Changes to a minibinder for an Alphaproteobacterial membrane protein

Target, an integral membrane protein from Alphaproteobacteria (the sequence may be one domain of it): MKTDRDSGKVRQRRRIELRGIALFGAVALSGILSTSAAHAGLRVCNGSVDLVNVAIGYETDEGMRTEGWWTITANACSQVLQEPLEKARYYLHVADGFGESRLGGDITLCIREEKFVLFDGDQCWQRGLIEADFFQVETEGKQDWTVLLSYD

Starting binder, a 91-residue minibinder and the first parent: EEEEEEEEFDIDDDKYSEVELGGYIFIIALDEDGNVVIVLDDGDTYTIIYKNGDYDAIFDLLDSNYSDEDIKKFAKVFKKFLKENNIALIV

Here is the predicted structure of the unmutated complex.
């Protein structure tokens, strides 16, 4: 049973899926459980020990859109965008429970303390808004993407 | 006595990677909710040692028990798993 079956030729899938024997005789059945686009969009997972508040930015026909907030507790995920990703670049702002940026950023865009959707990332102070650092997320042309935050 | 494994979690057979270090098998997978999990198989019991957590904590554990070469082997498999599942790790 615990032999070194690296290839997984006949995985006596021991404990994780043992009761299903499906591991064994229904390997073909298991093969249909693919990672297809069931999770299209952008997911953010928090691997730190503290909660984070997340805002997203991306370019639209109406200008650079920013939107907040997603509060993500330790070891949890939030689906920040639901639709297949079509942009080449997305931006994230990650703040701790005190509102301080944890990761810095590649560009500065506008946010607000309350839940928001904003357009145009300029002149934040003149508009009564707050400047925040957003870092760029490269999605490699994929329609689904996950960012796992695992600092500290 | 036999361990009760059916309460631990389910993983997708197509979405996991394995790496063996020192007679233990580390299973890297996504659970039903899309969380990244690592399960240690010691031959008798499956133990979840990671779920969307601090990546450095895994390597601290490995440093105390495994050679640098084994740790590099693990890191390679883990990073490949993340890339194949469209997961960017931000540290």

Every structure and every binding effect here is a model's prediction, not a measurement, and experiments could turn out differently.

1. Problem: What happens when Y46I/N52W/I87L is made in the parent, altering two loop residues and one in the binder's last strand? Solution: The variant is predicted to bind much more weakly. In the parent, binder N52 bonds through its backbone to target N75 and rests against it, I87 lies against target T146, and Y46 only grazes target R13. The model settles on no reliable placement for the variant, so its new contacts can't be read. Tryptophan is far bulkier than asparagine, which may crowd the site near N75, but the three changes aren't separated. The parent stays.

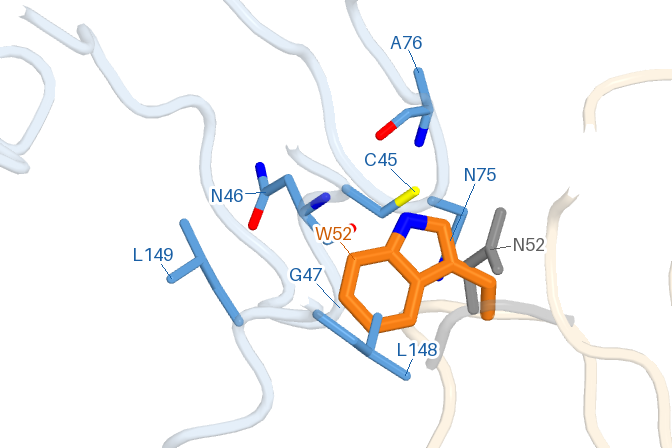
Binder N52W, with the old side chain gray, the new one orange and target residues including N75 and L148 blue; the variant is laid onto the earlier design's pose. The close-ups each come from a single predicted structure, whose polar contacts are dashed; the text follows the consensus of the predictions, so the two can differ.

2. Problem: How does the same parent respond to E6K/K15R/N52I, three loop changes of which two alter or keep a charge near the binder's start? Solution: This variant scores below the parent. E6 and K15 have no lasting contact with the target, whereas N52 has its backbone bond and side-chain contact with target N75. The variant's placement is again too uncertain to show what replaces them. Isoleucine is larger than asparagine and can't hydrogen-bond through its side chain, a possible reason for the drop, though the companions may contribute. The parent is kept.

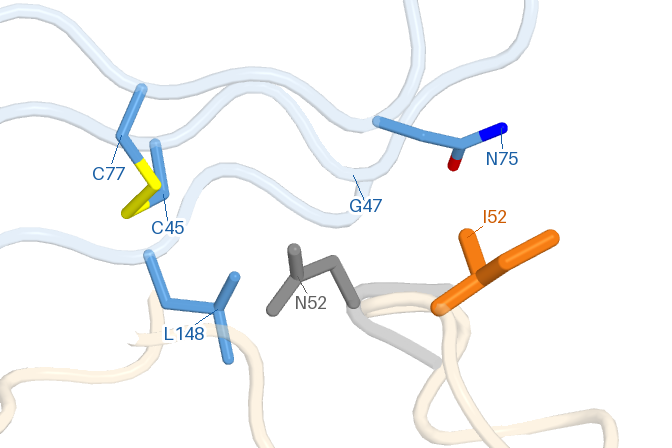
Binder N52I beside target residues C45, N75 and L148.

3. Problem: What do Y16D/D54Y/N86K do, with all three positions in binder loops? Solution: Predicted affinity is lower. N86 is a busy residue in the parent: its side chain bonds to target K142 and D144 and to the backbone of D144, it touches W145, and its backbone pairs with T146. D54 pairs with target G47 through backbone alone, and Y16 touches nothing steadily. The variant has no dependable pose. One inference is that lysine at 86 sets a positive charge near K142, but D54Y could also matter. The parent carries on unchanged.

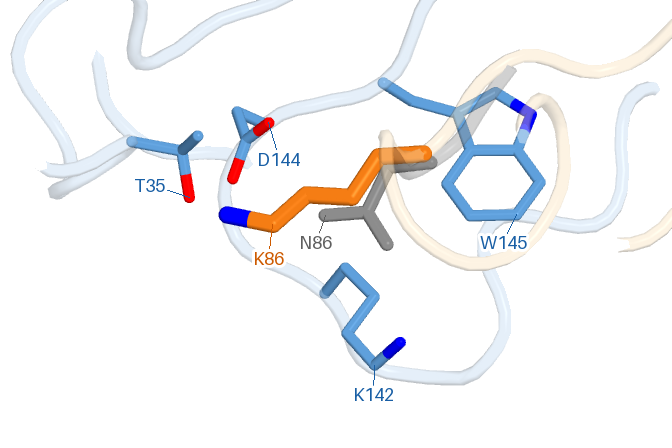
Binder N86K near target residues K142, D144 and W145, with the variant laid onto the earlier design's pose.

4. Problem: What is the effect of K15L/E20D/K51G, which touches a loop, the second strand and the fifth strand? Solution: The changes are predicted to destabilize the complex strongly. Neither K15 nor E20 has a steady target contact in the parent. K51 bonds to target N75 through its backbone, something glycine could also do in principle. With no trustworthy pose for the variant, the contacts don't explain so large a loss, and no single change can be blamed. The parent remains.

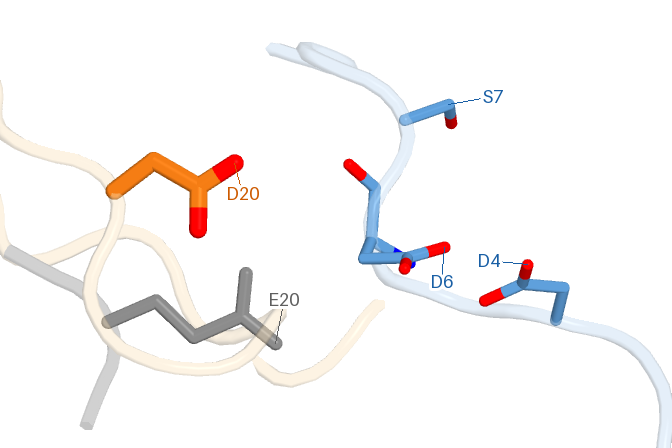
Binder E20D, with target residues D4, D6 and S7 drawn.

5. Problem: Can the negative charges near the binder's start be thinned with E6Q/D12Q/D13Y, all in a loop? Solution: Yes, with no real change in predicted affinity. D13 sits close to target E17 in the parent, like charge facing like; the new Y13 has no steady contact, nor do Q6 and Q12. The pose shifts, and binder D41 gains a salt bridge with target R14. Relief from repulsion may be offset by having fewer acids near the target's arginines. The parent is retained.

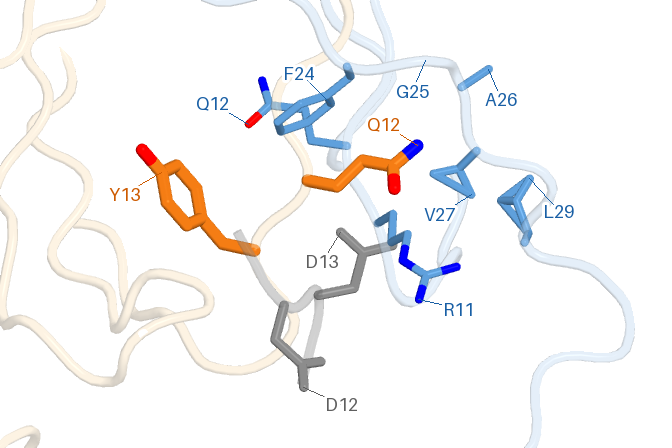
Binder D12Q and D13Y near target residues R11, Q12 and F24, with the old binder laid onto the new pose.

6. Problem: Does K15A/I90L, one loop change and one swap between similar greasy residues in the last strand, alter binding? Solution: The variant is predicted to bind more weakly. I90 touches target L103, F135 and L149 in the parent; L90 keeps F135 and L149, gains V147 and loses L103. Its backbone pairing with L148 and S150 survives. Elsewhere, binder G53 loses its backbone bond to S150. Leucine matches isoleucine in size and polarity but not in shape, which may disturb the fit. K15A has no contact to account for, yet isn't excluded as a cause. The parent stays in place.

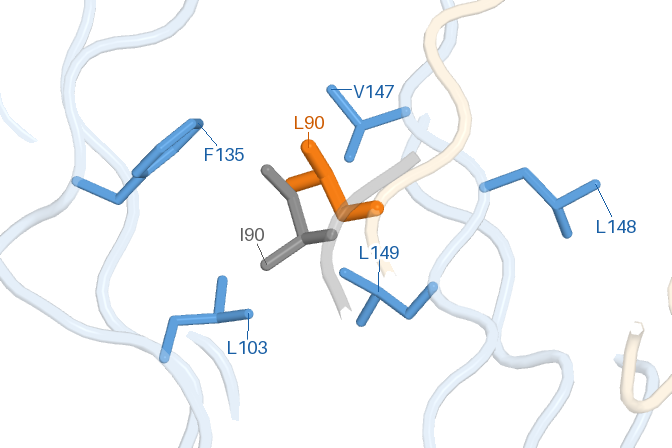
Binder I90L among target residues L103, F135, V147 and L149.

7. Problem: What follows from N35Q/D44G/N52H, one change in the fourth strand and two in loops? Solution: Predicted affinity is much lower. N35 and D44 make only slight contacts in the parent, with target C77 and K2, while N52 has the fuller contact with N75. The variant's pose is too unsure to read. Histidine is polar, so loss of polarity alone is a poor explanation; its greater size than asparagine may matter, if N52H is responsible at all. The parent is not replaced.

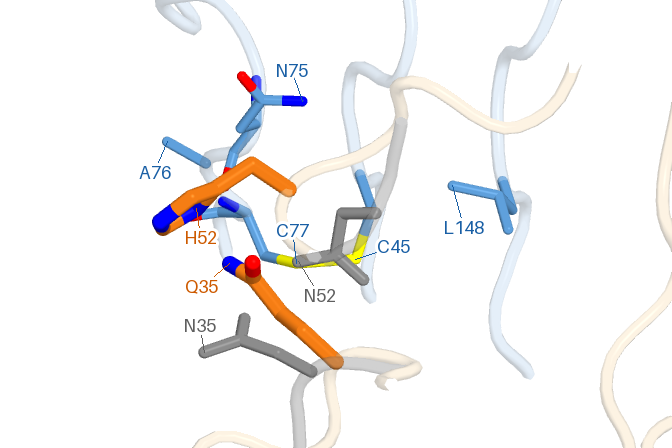
Binder N35Q and N52H near target residues C45, N75 and C77, with the variant laid onto the earlier design's pose.

8. Problem: How does D54N/V91Q fare, putting an amide in a loop and another at the binder's last residue? Solution: It is predicted to bind far more tightly. N54 keeps the backbone pairing with target G47 and adds side-chain hydrogen bonds to D152 and to the backbone of Y151. Q91 rests against S150, where V91 had only light contact. The pose shifts, with L89 now touching S150 and I90 reaching V147. Replacing an acid near D152 with a neutral amide probably removes repulsion, though the two changes were made together. Both are carried forward in the new parent.

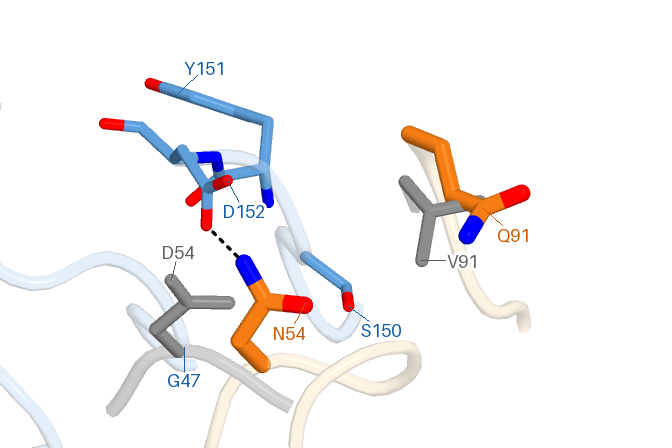
Binder D54N and V91Q near target residues G47, S150, Y151 and D152.

9. Problem: With N54 and Q91 in place, what do Y46P/I48L/A57K do in a loop, the fifth strand and the first helix? Solution: The variant scores above the parent. P46 has no steady contact, as before, and L48 gives up I48's contact with target M1. K57 comes lightly near D152. N54 now touches the side of Y151 but loses its bond to that residue's backbone. Opposite charges on K57 and D152 may help, but the contacts are mixed and the source of the gain is unresolved. All three changes join the new parent.

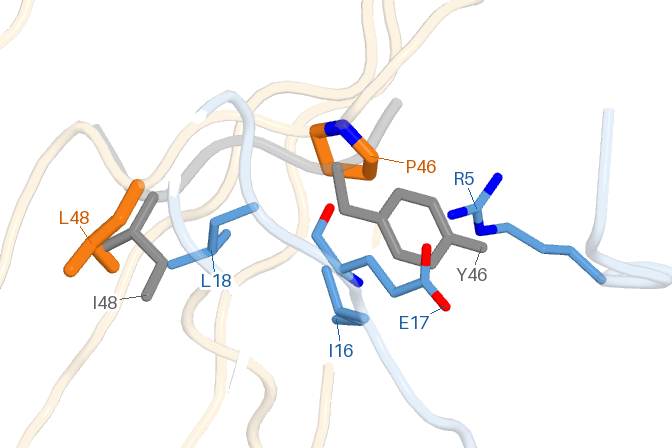
Binder Y46P and I48L, with target residues R5, I16, E17 and L18 drawn and the old binder laid onto the new pose.

10. Problem: Do E3Y/E7D, near the binder's start, affect this parent? Solution: Predicted affinity is essentially unchanged. Position 3 has no steady contact before or after. E7 touches target L18 in the parent, and D7, one carbon shorter, does not. The pose shifts as well. The lost contact seems to be worth little, perhaps because a charged side chain gains little from greasy leucine. The parent holds.

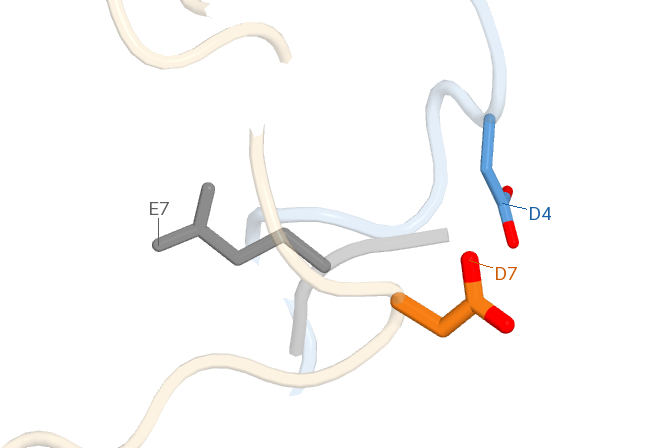
Binder E7D near target D4, with the old binder laid onto the new pose.

11. Problem: What if E7D is joined by E8A and G34D, the last of these in the fourth strand? Solution: The variant scores level with the parent. Here D7 pairs with target L18 through its backbone, A8 touches R15 and E17, and D34 lies loosely near H39 and R43. Binder D10 also gains a salt bridge with R15, and I11 meets R14. These extra contacts bring no predicted benefit, and the contacts don't show why. The parent remains the reference.

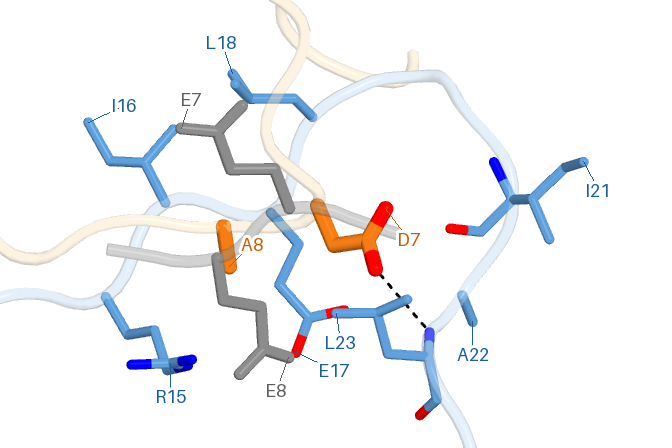
Binder E7D and E8A near target residues R15, I16, E17 and L18.

12. Problem: What comes of F9V/D41Y/K51I, spread over the first, fourth and fifth strands? Solution: No meaningful difference in predicted binding. V9 gains backbone pairing with target I16, and Y41 rests against the same residue. I51 keeps the backbone bond to N75 that K51 makes, so that bond doesn't need lysine's charge. The pose shifts, and the added contacts near I16 don't translate into a better score. The parent is unchanged.

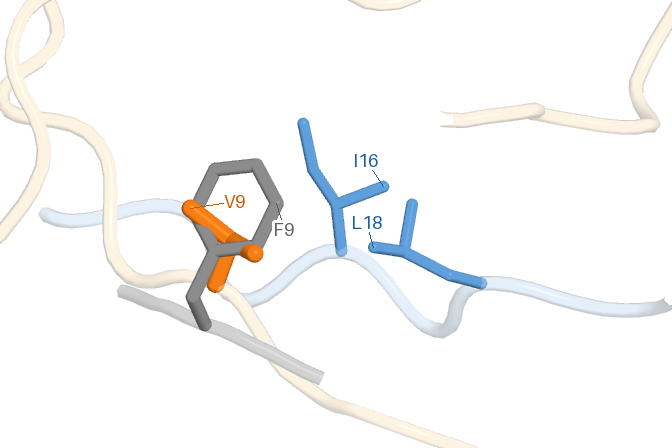
Binder F9V near target residues I16 and L18.

13. Problem: What does F9K/L89Q do, placing polar side chains in the first and last strands? Solution: The pair is predicted to destabilize the complex severely. L89 touches target L148 and S150 in the parent; Q89 keeps only S150. The pose shifts, and three other binder contacts go: N52's backbone bond to N75, N54's contact with Y151 and Y55's backbone bond to S150. Polar glutamine is likely a poor partner for greasy L148. K9, like F9, has no steady contact, but its share is untested. The parent is kept.

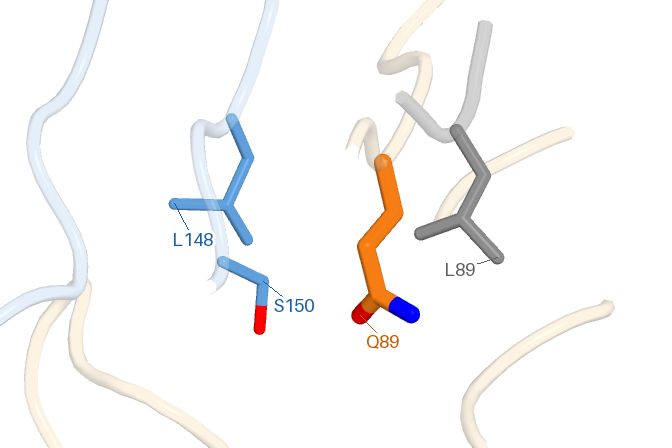
Binder L89Q beside target residues L148 and S150.

14. Problem: How does G53T/Y55I behave, at a loop residue and the start of the first helix? Solution: Predicted affinity is lower. T53 and I55 both keep their backbone bonds to target S150, so the loss shows up elsewhere: K51's backbone bond to N75, N52's side-chain bond to the backbone of N75, and N86's bond to K142. Threonine's added bulk may disturb the loop, but Y55I also removes an aromatic ring, and the two aren't separated. The parent stands.

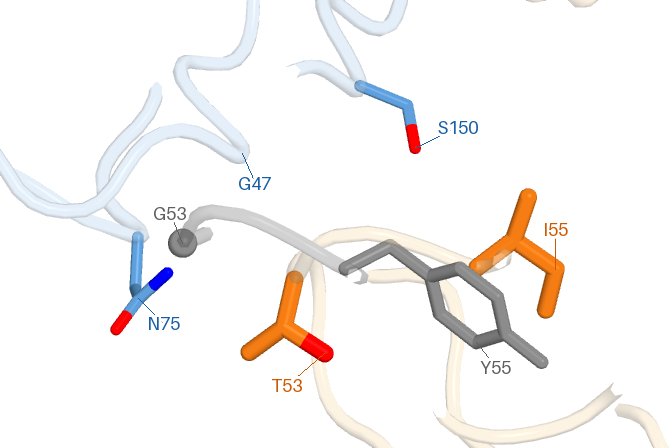
Binder G53T and Y55I near target residues G47, N75 and S150.

15. Problem: What happens when E7D/E8A/F9V alters three neighbors in the first strand? Solution: The result is a tie with the parent in predicted affinity. Backbone pairing appears between D7 and target L18 and between V9 and I16; V9 also touches L18, and A8 touches R15 and E17. Further along the binder, D10 forms a salt bridge with R15, I11 meets R14, and D13 pairs with Q12 through backbone. Even this longer list of contacts brings no predicted gain, for reasons it doesn't reveal. The parent is retained.

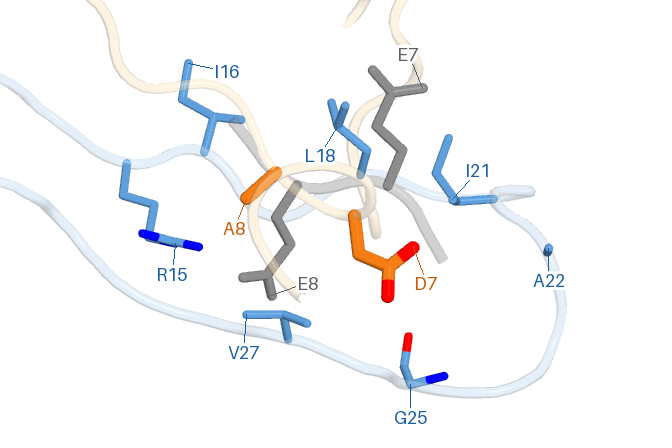
Binder E7D and E8A near target residues R15, I16 and L18.

16. Problem: Can E5I/E6Y/E7T replace three acids at the binder's start? Solution: They can, with predicted binding about equal to the parent's. I5, Y6 and T7 have no steady contacts; E6's light touch on target F24 and E7's contact with L18 disappear, while F9 now meets I16. The pose shifts. The acids' charge seems to matter little here, at least in this combination. The parent goes forward as it was.

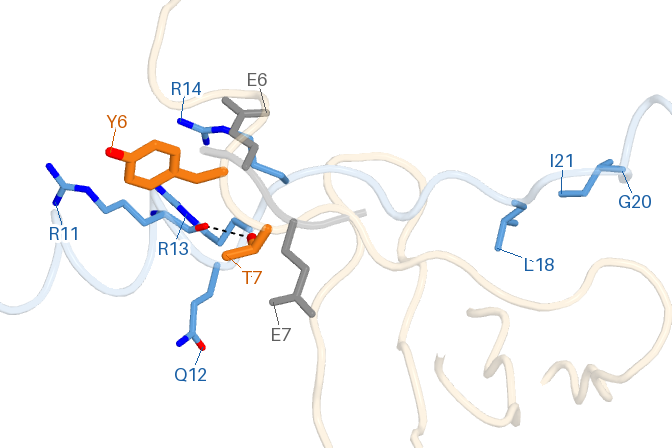
Binder E6Y and E7T near target residues R11, R14 and L18.

17. Problem: What do two added aromatics, E3Y/D41Y, contribute near the start and in the fourth strand? Solution: Almost nothing: the variant scores about the same as the parent. Neither position has a steady target contact before or after, although the pose shifts. A ring with no partner on the target would be expected to add little. The parent is left as it is.

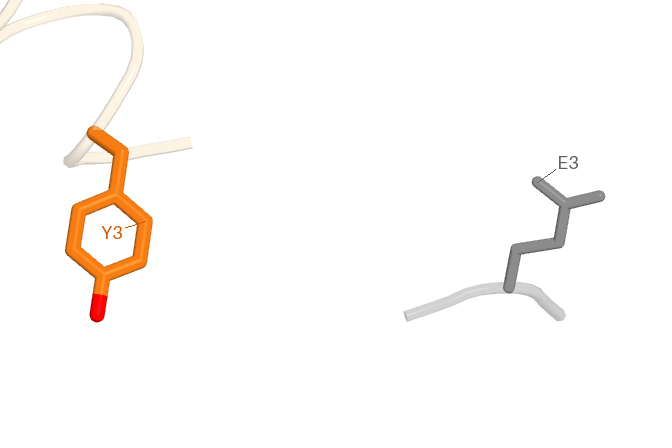
Binder E3Y, with the old binder laid onto the new pose and no target residue close enough to be drawn.

The best design overall is the parent from the ninth trial, carrying D54N/V91Q/Y46P/I48L/A57K, and its predicted affinity is far higher than the starting binder's: EEEEEEEEFDIDDDKYSEVELGGYIFIIALDEDGNVVIVLDDGDTPTLIYKNGNYDKIFDLLDSNYSDEDIKKFAKVFKKFLKENNIALIQ

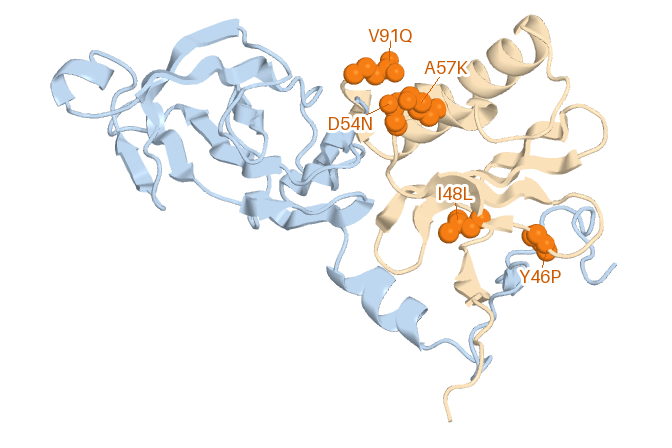
The whole final complex, with the target pale blue, the binder pale orange and the side chains that differ from the start as orange spheres.

What this target wants, as far as the predictions go, is a binder strand lined up with its T146 to S150 stretch. Binder A88 and I90 supply the backbone pairing there. The predictions favor greasy side chains at 89 and 90, facing L148 and the pocket of L103, F135, V147 and L149. Glutamine at 89 and leucine at 90 both appear in weaker variants, each with a companion change.

Next to that strand, asparagine suits 86, where it meets K142, D144 and W145; lysine there came in a weaker group. Asparagine also suits 52, beside N75: tryptophan, isoleucine and histidine, all bulkier, each sat in a losing combination. At 51 the backbone bond matters more than the side chain, since isoleucine was tolerated, while glycine belonged to a much weaker group. G53 and Y55 are best left alone, because changing them together cost predicted affinity.

Near D152, a neutral hydrogen-bonding side chain at 54 is favored over an acid, and lysine at 57 may help. The binder's first strand is forgiving: several changes at positions 3 to 9 made no difference, and new contacts there brought no gain. Lysine at 6 or 9 appeared only in weaker groups, so it is a doubtful choice. K15 is a caution of another kind: it has no steady contact, yet all three variants that changed it were weaker, and its own role remains unresolved.